# An antibody Fv against a DUF1844 protein from Verrucomicrobiaceae

The target is a DUF1844 domain-containing protein from Verrucomicrobiaceae, and the sequence used may be just one domain of it. The site is mostly helical, with nonpolar side chains lying among charged and polar ones. The binder is an antibody Fv. All structures here are predictions, and effects on binding are judged by scoring those models, not by measurement.

Target: MMDNDPRFADFVILQAQNAGMFLGQVPNPVSGQPEIRIEAARSVLDSLEMLENKTTGNRTPEEDKLLQTALLNLRSLYSEVEARKPPGES

Starting Fv: VH: EVQLQQSGPGLVKPSQTLSLTCAISGDSGSGNLQFWNWIRQSPSRGLEWLGRTVYVLFTYNDYAVSVKSRITINPDTSKNQFSLQLNSVTPEDTAVYYCARLLYLPGSPFYTASFDVWGQGTMVTVSS VL: QAVVTQPASVSGSPGQSITISCTGTSSDDIGYGDVSWYQQHPGKAPKLIIYEDSKRPSGISYRFSGSKSGNTASLTISGLQAEDEANYYCSSVYGGLSFGGGTKVTVL

Backbone model:
Amino acid sequence: MMDNDPRFADFVILQAQNAGMFLGQVPNPVSGQPEIRIEAARSVLDSLEMLENKTTGNRTPEEDKLLQTALLNLRSLYSEVEARKPPGES
Amino acid sequence: EVQLQQSGPGLVKPSQTLSLTCAISGDSGSGNLQFWNWIRQSPSRGLEWLGRTVYVLFTYNDYAVSVKSRITINPDTSKNQFSLQLNSVTPEDTAVYYCARLLYLPGSPFYTASFDVWGQGTMVTVSS
Amino acid sequence: QAVVTQPASVSGSPGQSITISCTGTSSDDIGYGDVSWYQQHPGKAPKLIIYEDSKRPSGISYRFSGSKSGNTASLTISGLQAEDEANYYCSSVYGGLSFGGGTKVTVL
Repeated sequence: MMDNDPRFADFVILQAQNAGMFLGQVPNPVSGQPEIRIEAARSVLDSLEMLENKTTGNRTPEEDKLLQTALLNLRSLYSEVEARKPPGES
Repeated sequence: EVQLQQSGPGLVKPSQTLSLTCAISGDSGSGNLQFWNWIRQSPSRGLEWLGRTVYVLFTYNDYAVSVKSRITINPDTSKNQFSLQLNSVTPEDTAVYYCARLLYLPGSPFYTASFDVWGQGTMVTVSS
Repeated sequence: QAVVTQPASVSGSPGQSITISCTGTSSDDIGYGDVSWYQQHPGKAPKLIIYEDSKRPSGISYRFSGSKSGNTASLTISGLQAEDEANYYCSSVYGGLSFGGGTKVTVL
């Protein structure tokens, strides 16, 4: 029987916050301003997808729900922001 | 400076729902990851963490096993508040209830966090 | 049950140093996670006095110091003063967001 690992949850939530920052939903803690860095956001999303693949069969139901919710929301927001981004912007 | 101000009734009858609200004011340090928590304290159990909420593109809630079947914590970002509901209370739920911020600090190789800001506390008595 | 344990009480005379221990019930409980310490005077909310094992928030006296070795964290109060009489709690996030049972400090 697997127990929840609070480090897993904290990591996923921290990555969701970082991606929200890169997608203009949370102010950057240094500048105090929202800024979009789509390639940094994609890197966070890719990392969470890697985590999903590498932890297959080794997540509790609560851990799985959190990760899937994070991925669903990040994929949706990423697509919205990418569609609005002018060409050539990093 | 972040400040937490609690409100809610201090007397609740057995089998009813305990409801408390925590209002957040001041500069929240908006770039850092922050969880909003409820913690209670009684002479018999000391400080007991009940649960937390955070909104990071979605709401995530995490509840202590001992109360998971009875507890709800709701963020209200439009009012800069969060609430506690604890259903089906008994006299064993009598305690001082605190809200608190769990602040994660950047730059650590481990995610370190501490309860750096606390509400004033609300004494809740469960009695007929 | 409790992830961390603390002595129920510690006493000292004014000017002396005292140390409060916080020991994990399992080596994974605090050996890999940072410990924080809280001071609580009667009728007041707890106040953070040490985070990341040994760091002080702004406004906390240098008389408070923290350390950790292996599975035991320690809070030391030097130059003990009457206002240090309070309850002190340790916590570790990796311990499931739980607190030690608290230590009552008495100034003789």

Numbering runs sequentially along each chain and follows no antibody scheme. Binder residues are labelled heavy or light; all others belong to the target.

In the starting model, heavy L33, V54, V56, F58 and Y60 gather around target I13. Heavy R52 forms a salt bridge with target D10, and heavy Y104 hydrogen-bonds to the same aspartate. Further out, the backbones of heavy G31 and N32 hydrogen-bond to target Q17, heavy K68 pairs with target E62, and light Y94 rests against target R7. Each candidate is made from the best design so far, the template, and compared with it.

## The central helix and its flanks

Heavy V56P + heavy Y104K is computed to be unfavorable. In CDR-H2, the valine lies against target I13 and Q17, whereas the proline makes no steady contact. In CDR-H3, the lysine gives up the tyrosine's hydrogen bond and packing with target D10 and only grazes Q17, so no salt bridge forms in exchange. The pose shifts as well. Either mutation could be responsible, and neither is kept.

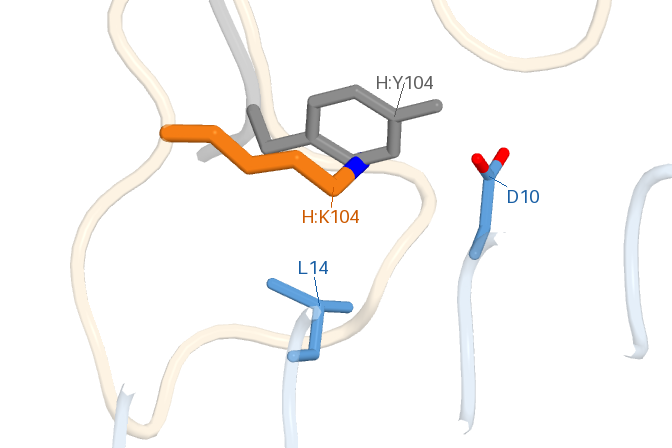
Heavy Y104K near target D10 and L14, with the old side chain gray, the new one orange and target residues blue. Dashes in these pictures mark polar contacts in a single prediction; the text goes by what most predictions agree on, which may be fewer bonds.

Heavy Y104F + light Y94R is level with the template by the score. Without the hydroxyl, heavy F104 cannot hydrogen-bond to target D10, but its ring still packs there and also reaches L14. The CDR-L3 arginine replaces packing on target R7 with a nearby like charge. The hydroxyl thus seems dispensable while the ring remains, although the two mutations may offset each other. The template stays.

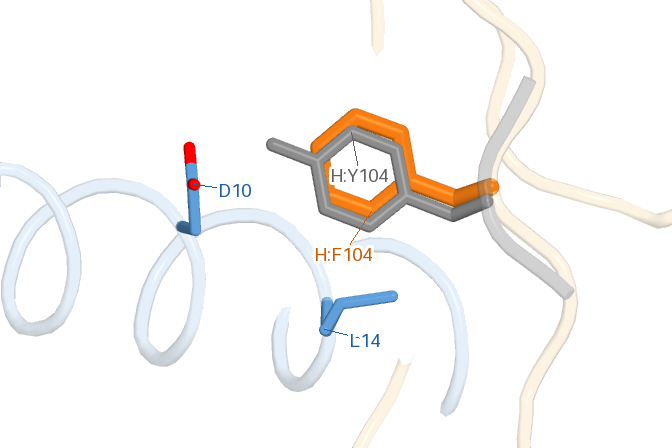
Heavy Y104F beside target D10 and L14.

With heavy L57F + light Y94I, affinity is expected to stay about the same. The CDR-H2 leucine touches target G20, Q25 and L77; the phenylalanine keeps G20 and L77 and spreads onto A16, N73 and L74. Meanwhile the isoleucine hardly reaches target R7, and heavy V56 comes off I13. Any gain from the larger ring may be cancelled by those losses, and the pair is dropped.

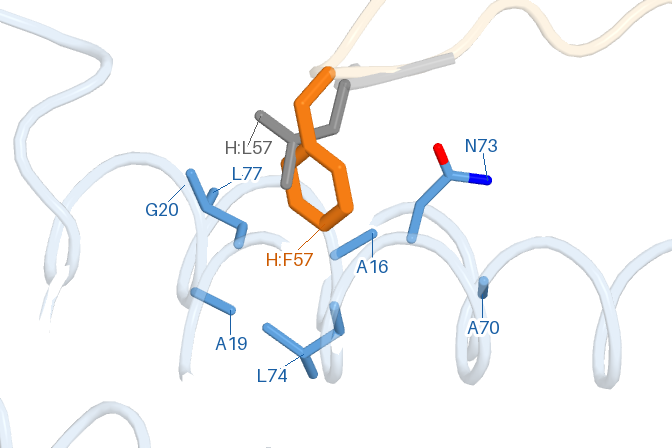
Heavy L57F among target A16, G20, N73, L74 and L77.

Heavy G31F, in CDR-H1, is expected to reduce affinity sharply. The backbone hydrogen bond to target Q17 disappears, and the new ring finds no steady partner. Heavy L33 also loses its packing on target I13, and heavy Y104 its packing on D10. Glycine allows backbone angles that other residues resist, so the loop may need it to sit properly. The glycine stays.

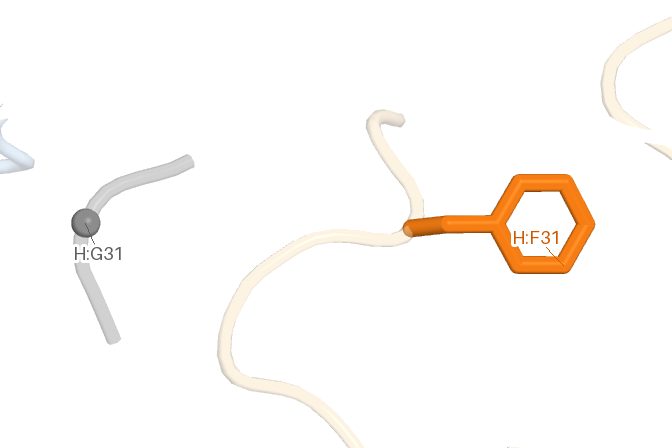
Heavy G31F, with the old binder laid onto the new pose and no target residue close enough to draw.

## CDR-H3 and target D10

Heavy A113K is computed to be favorable. The alanine has no steady contact with the target, but the long lysine side chain reaches D10 and forms a salt bridge. A carboxylate can accept several partners, and this one is added without displacing heavy R52 or Y104. As the only mutation, it can take the credit, and this candidate becomes the template.

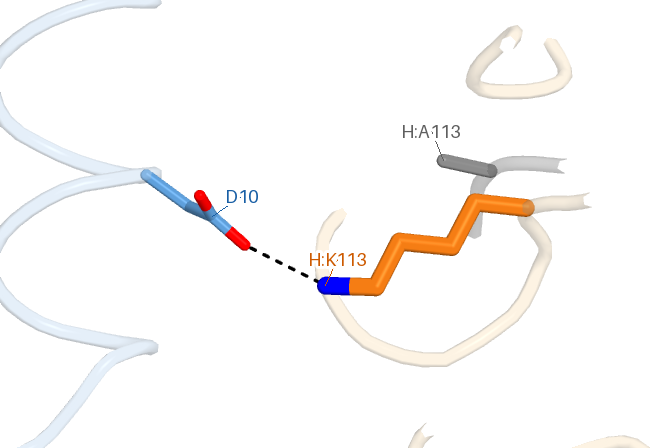
Heavy A113K and target D10.

Heavy Y104L + heavy K113V is far inferior by the score. The valine removes the new salt bridge, while the leucine packs on target L14 and abandons the tyrosine's contacts with D10. Heavy F35 and V56 also come away from target I13. Stripping polar partners from a carboxylate at an interface is a likely cause, though the share of each mutation is unknown. The template keeps heavy Y104 and K113.

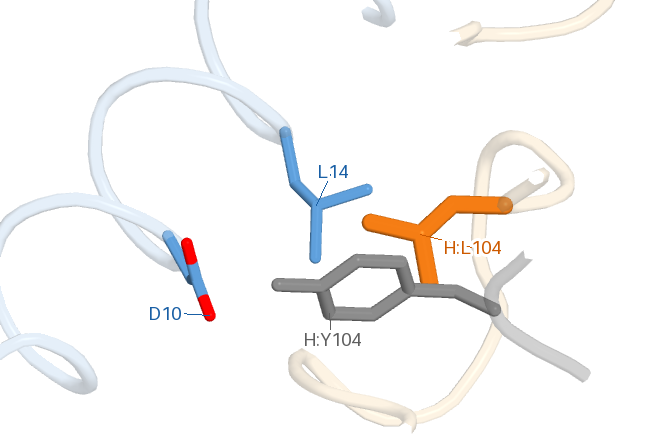
Heavy Y104L near target D10 and L14.

## The hydrophobic patch and surrounding loops

Heavy F58I + heavy F110L is computed to be strongly unfavorable. In the template, heavy F58 of CDR-H2 lies across target I13, A16, L66, T69, A70 and N73, and heavy F110 of CDR-H3 packs on target R7 and F11. With both rings exchanged for smaller aliphatic groups, the complex cannot be modelled with confidence, so there are no reliable new contacts to read. Both phenylalanines are retained.

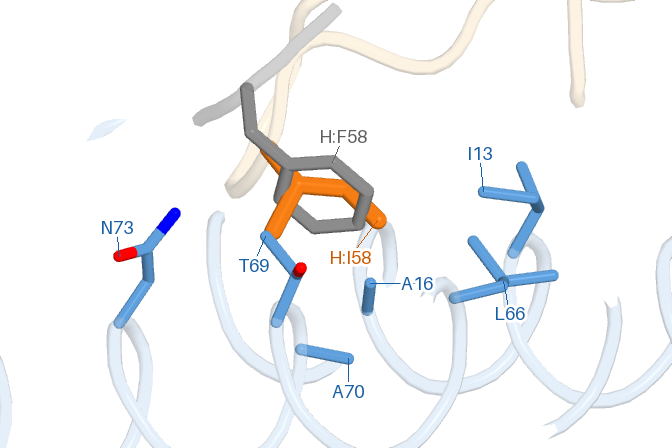
Heavy F58I with target I13, A16, L66, T69, A70 and N73.

On its own, heavy F58D is expected to reduce affinity greatly. The aspartate only brushes target T69 and N73, and the ring's broad packing is gone. A short, charged side chain is a poor match for this largely nonpolar surface, since it covers little and is costly to take out of water. This single mutation suggests that heavy F58 is an anchor, and the template keeps it.

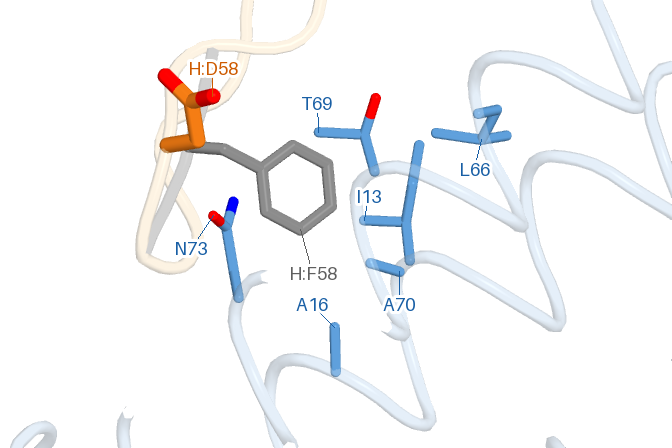
Heavy F58D against target I13, A16, L66, T69, A70 and N73.

Heavy G29N is computed to be about neutral and is not adopted. Neither residue at this CDR-H1 position makes steady contact with the target. The hydrogen bond from heavy G31 to target Q17 is lost without evident cost, which suggests that the large penalty of heavy G31F involves more than that bond.

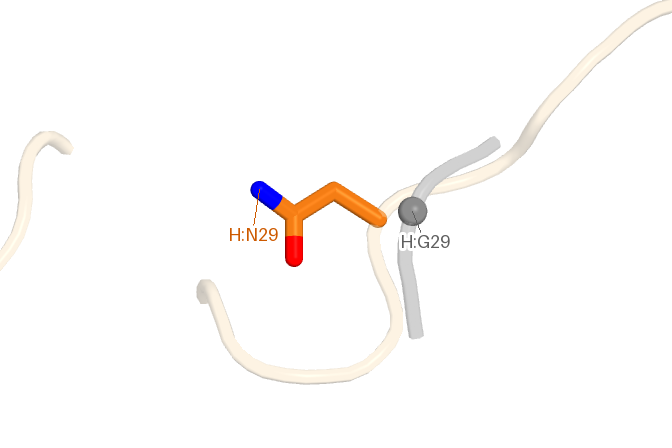
Heavy G29N, with no target residue near enough to draw.

By the score, heavy V54I + heavy L57R is much inferior to the template. The valine normally packs on target I13 and the leucine on G20, Q25 and L77, but this candidate yields no trustworthy pose. The extra methyl group could crowd I13, or the arginine's charge could be unwelcome beside L77. The contacts cannot settle this, and the pair is discarded.

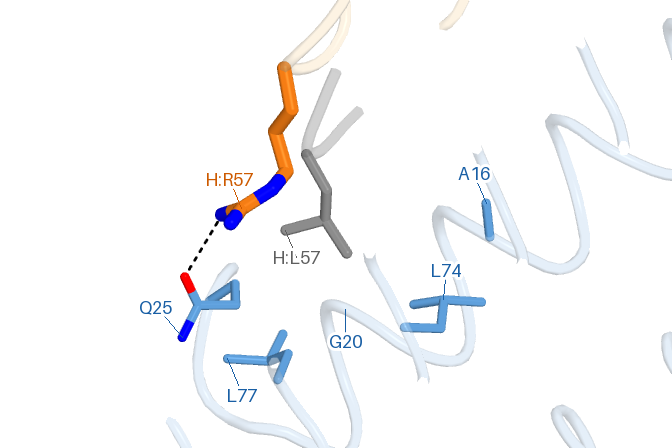
Heavy L57R with target A16, G20, Q25, L74 and L77.

Light V93T is expected to leave affinity essentially unchanged. It swaps a methyl for a hydroxyl at a CDR-L3 position with no steady target contact before or after. Heavy F110 loses its packing on target R7, apparently at little cost. The template is unchanged.

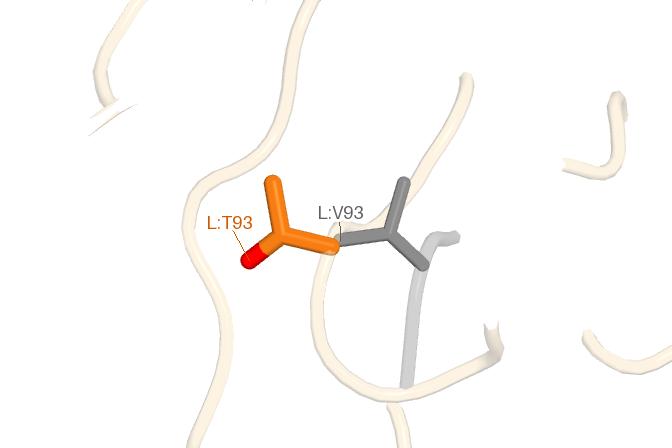
Light V93T, with no target residue close enough to show.

## CDR-H1 and target Q17

Heavy N32D + heavy L33Y is computed to be highly unfavorable. The leucine sits on target I13 and L14. The tyrosine lies instead on G20, Q25 and V26, with its backbone hydrogen-bonded to Q17. At heavy position 32, a faint contact with target Q17 becomes an equally faint one with V26. The pose shifts, and heavy L57 loses target G20 and Q25, the surface the tyrosine now occupies. Neither mutation is carried forward.

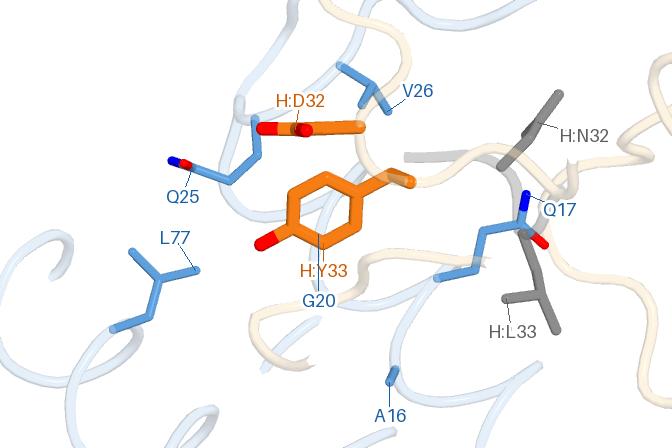
Heavy L33Y + heavy N32D near target Q17, G20, Q25 and V26, with the old binder laid onto the new pose.

Heavy L33F alone is expected to reduce affinity markedly. Like the tyrosine, it leaves target I13 and L14 for G20, Q25 and V26, and it both packs on and hydrogen-bonds to Q17. The pose moves again, taking heavy F58 off target A16 and breaking the heavy G31 hydrogen bond. An aromatic ring seems too bulky for the leucine's place, and its new contacts apparently do not repay the disruption. The leucine stays.

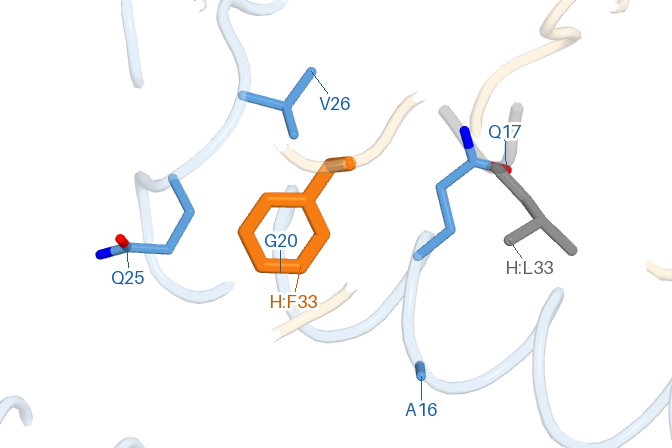
Heavy L33F near target Q17, G20, Q25 and V26, with the old binder laid onto the new pose.

Heavy G31P + heavy N32R also falls far below the template by the score. The arginine reaches past Q17 to hydrogen-bond with target Q25, but the proline loses the glycine's bond to Q17 and makes no steady contact. In the shifted pose, heavy L33 slides off target L14 toward G20 and Q25, and heavy V56 leaves I13. A rigid proline may distort the loop, although its effect is not separated from the arginine's. The template stands.

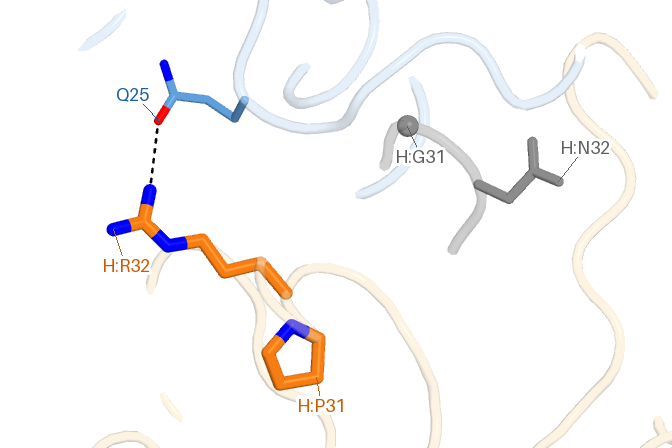
Heavy G31P + heavy N32R and target Q25, with the old binder laid onto the new pose.

## CDR-H2 and CDR-L3 at the rim

Heavy L57G + light G96Y is expected to enhance affinity. Heavy position 57 gives up its packing on target G20, Q25 and L77, and its backbone now hydrogen-bonds to N73. Light position 96, previously without steady contact, gains a ring that packs on target P6 and a hydrogen bond to the backbone of N4. Heavy V56 adds target A16, and heavy Y104 and Y111 settle on L14, while heavy F110 releases R7 and F11.

Glycine may let CDR-H2 fit more closely, while the tyrosine extends the interface toward the target's N-terminus. Neither is tested alone, so the gain belongs to the pair, and both enter the template.

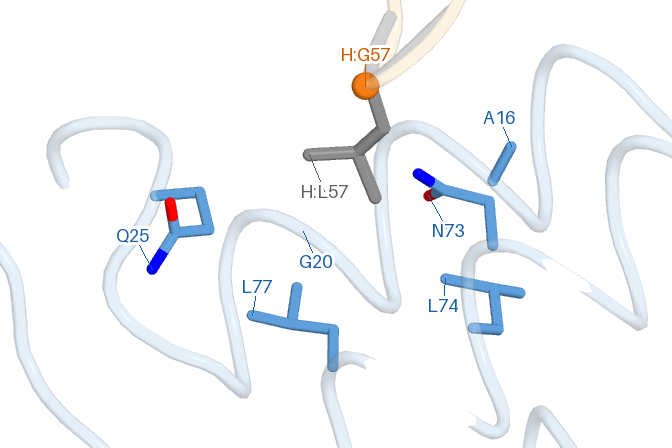
Heavy L57G with target A16, G20, Q25, N73 and L77.

Light G95L is computed to be neither favorable nor unfavorable to any clear degree. The glycine just skims target P6 and R7, and the leucine packs on R7. Covering a flexible, charged side chain at the rim probably earns little, and the mutation is not kept.

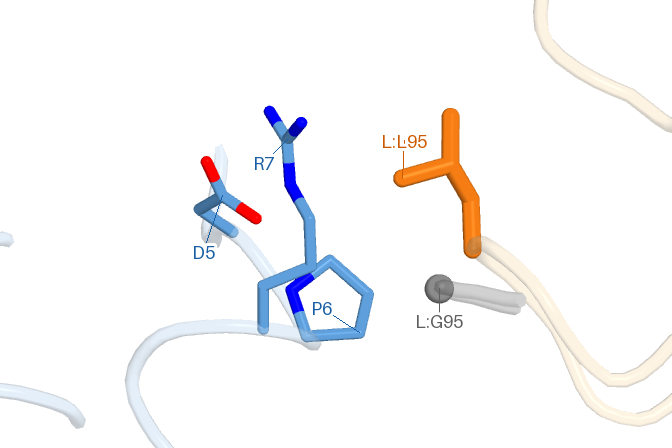
Light G95L beside target D5, P6 and R7.

Heavy Y55M is inferior by the score. Neither side chain makes steady contact with the target, and light Y94 even gains a hydrogen bond to target R7, so the contacts do not explain the result. The tyrosine may help shape CDR-H2 from within the antibody, and it is retained.

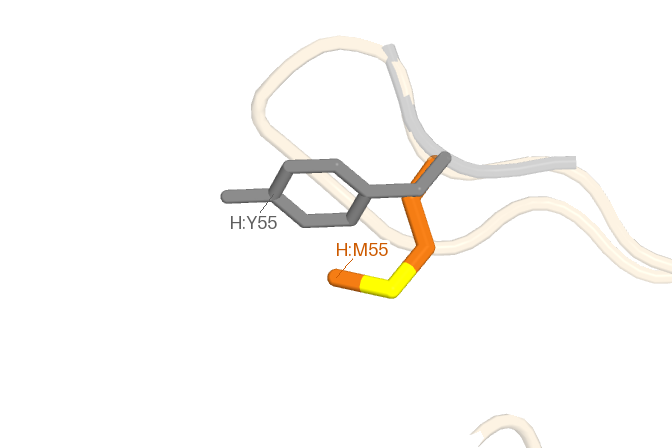
Heavy Y55M, with no target residue close enough to draw.

## The resulting interface

The best design carries heavy A113K + heavy L57G + light G96Y. It is far superior to the starting Fv by the score, and its interface is modelled with confidence.

Final Fv: VH: EVQLQQSGPGLVKPSQTLSLTCAISGDSGSGNLQFWNWIRQSPSRGLEWLGRTVYVGFTYNDYAVSVKSRITINPDTSKNQFSLQLNSVTPEDTAVYYCARLLYLPGSPFYTKSFDVWGQGTMVTVSS VL: QAVVTQPASVSGSPGQSITISCTGTSSDDIGYGDVSWYQQHPGKAPKLIIYEDSKRPSGISYRFSGSKSGNTASLTISGLQAEDEANYYCSSVYGYLSFGGGTKVTVL

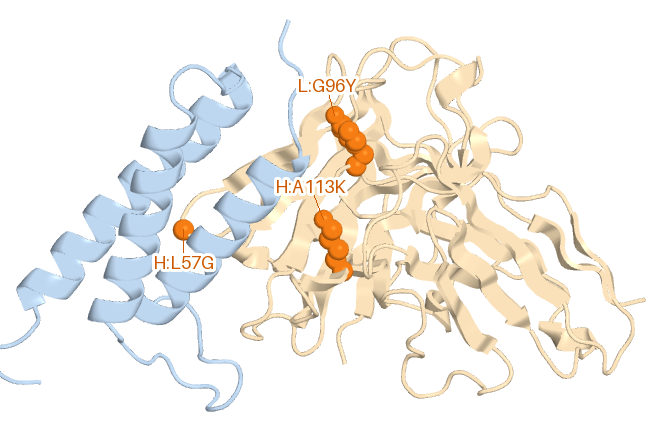
The whole final complex, with the target pale blue, the binder pale orange and side chains that differ from the start as orange spheres.

The predictions favor a nonpolar cover over target I13 and its neighbors. This calls for an aromatic ring at heavy 58, reaching across to target L66, T69, A70 and N73, and a leucine at heavy 33 on I13 and L14, with heavy F35, V54, V56 and Y60 packed around them. Target D10 is best met by positive charge, from heavy R52 and K113, alongside a tyrosine or perhaps a phenylalanine at heavy 104. At the rim, the models favor glycine at heavy 57 together with tyrosine at light 96.

They also favor keeping heavy G31 and Y55. The changes to avoid are an aromatic ring at heavy 33, a short acidic side chain at heavy 58, and stripping away the partners of target D10. New contacts bring no predicted benefit in the candidates where the pose shifts and the packing on the central helix loosens.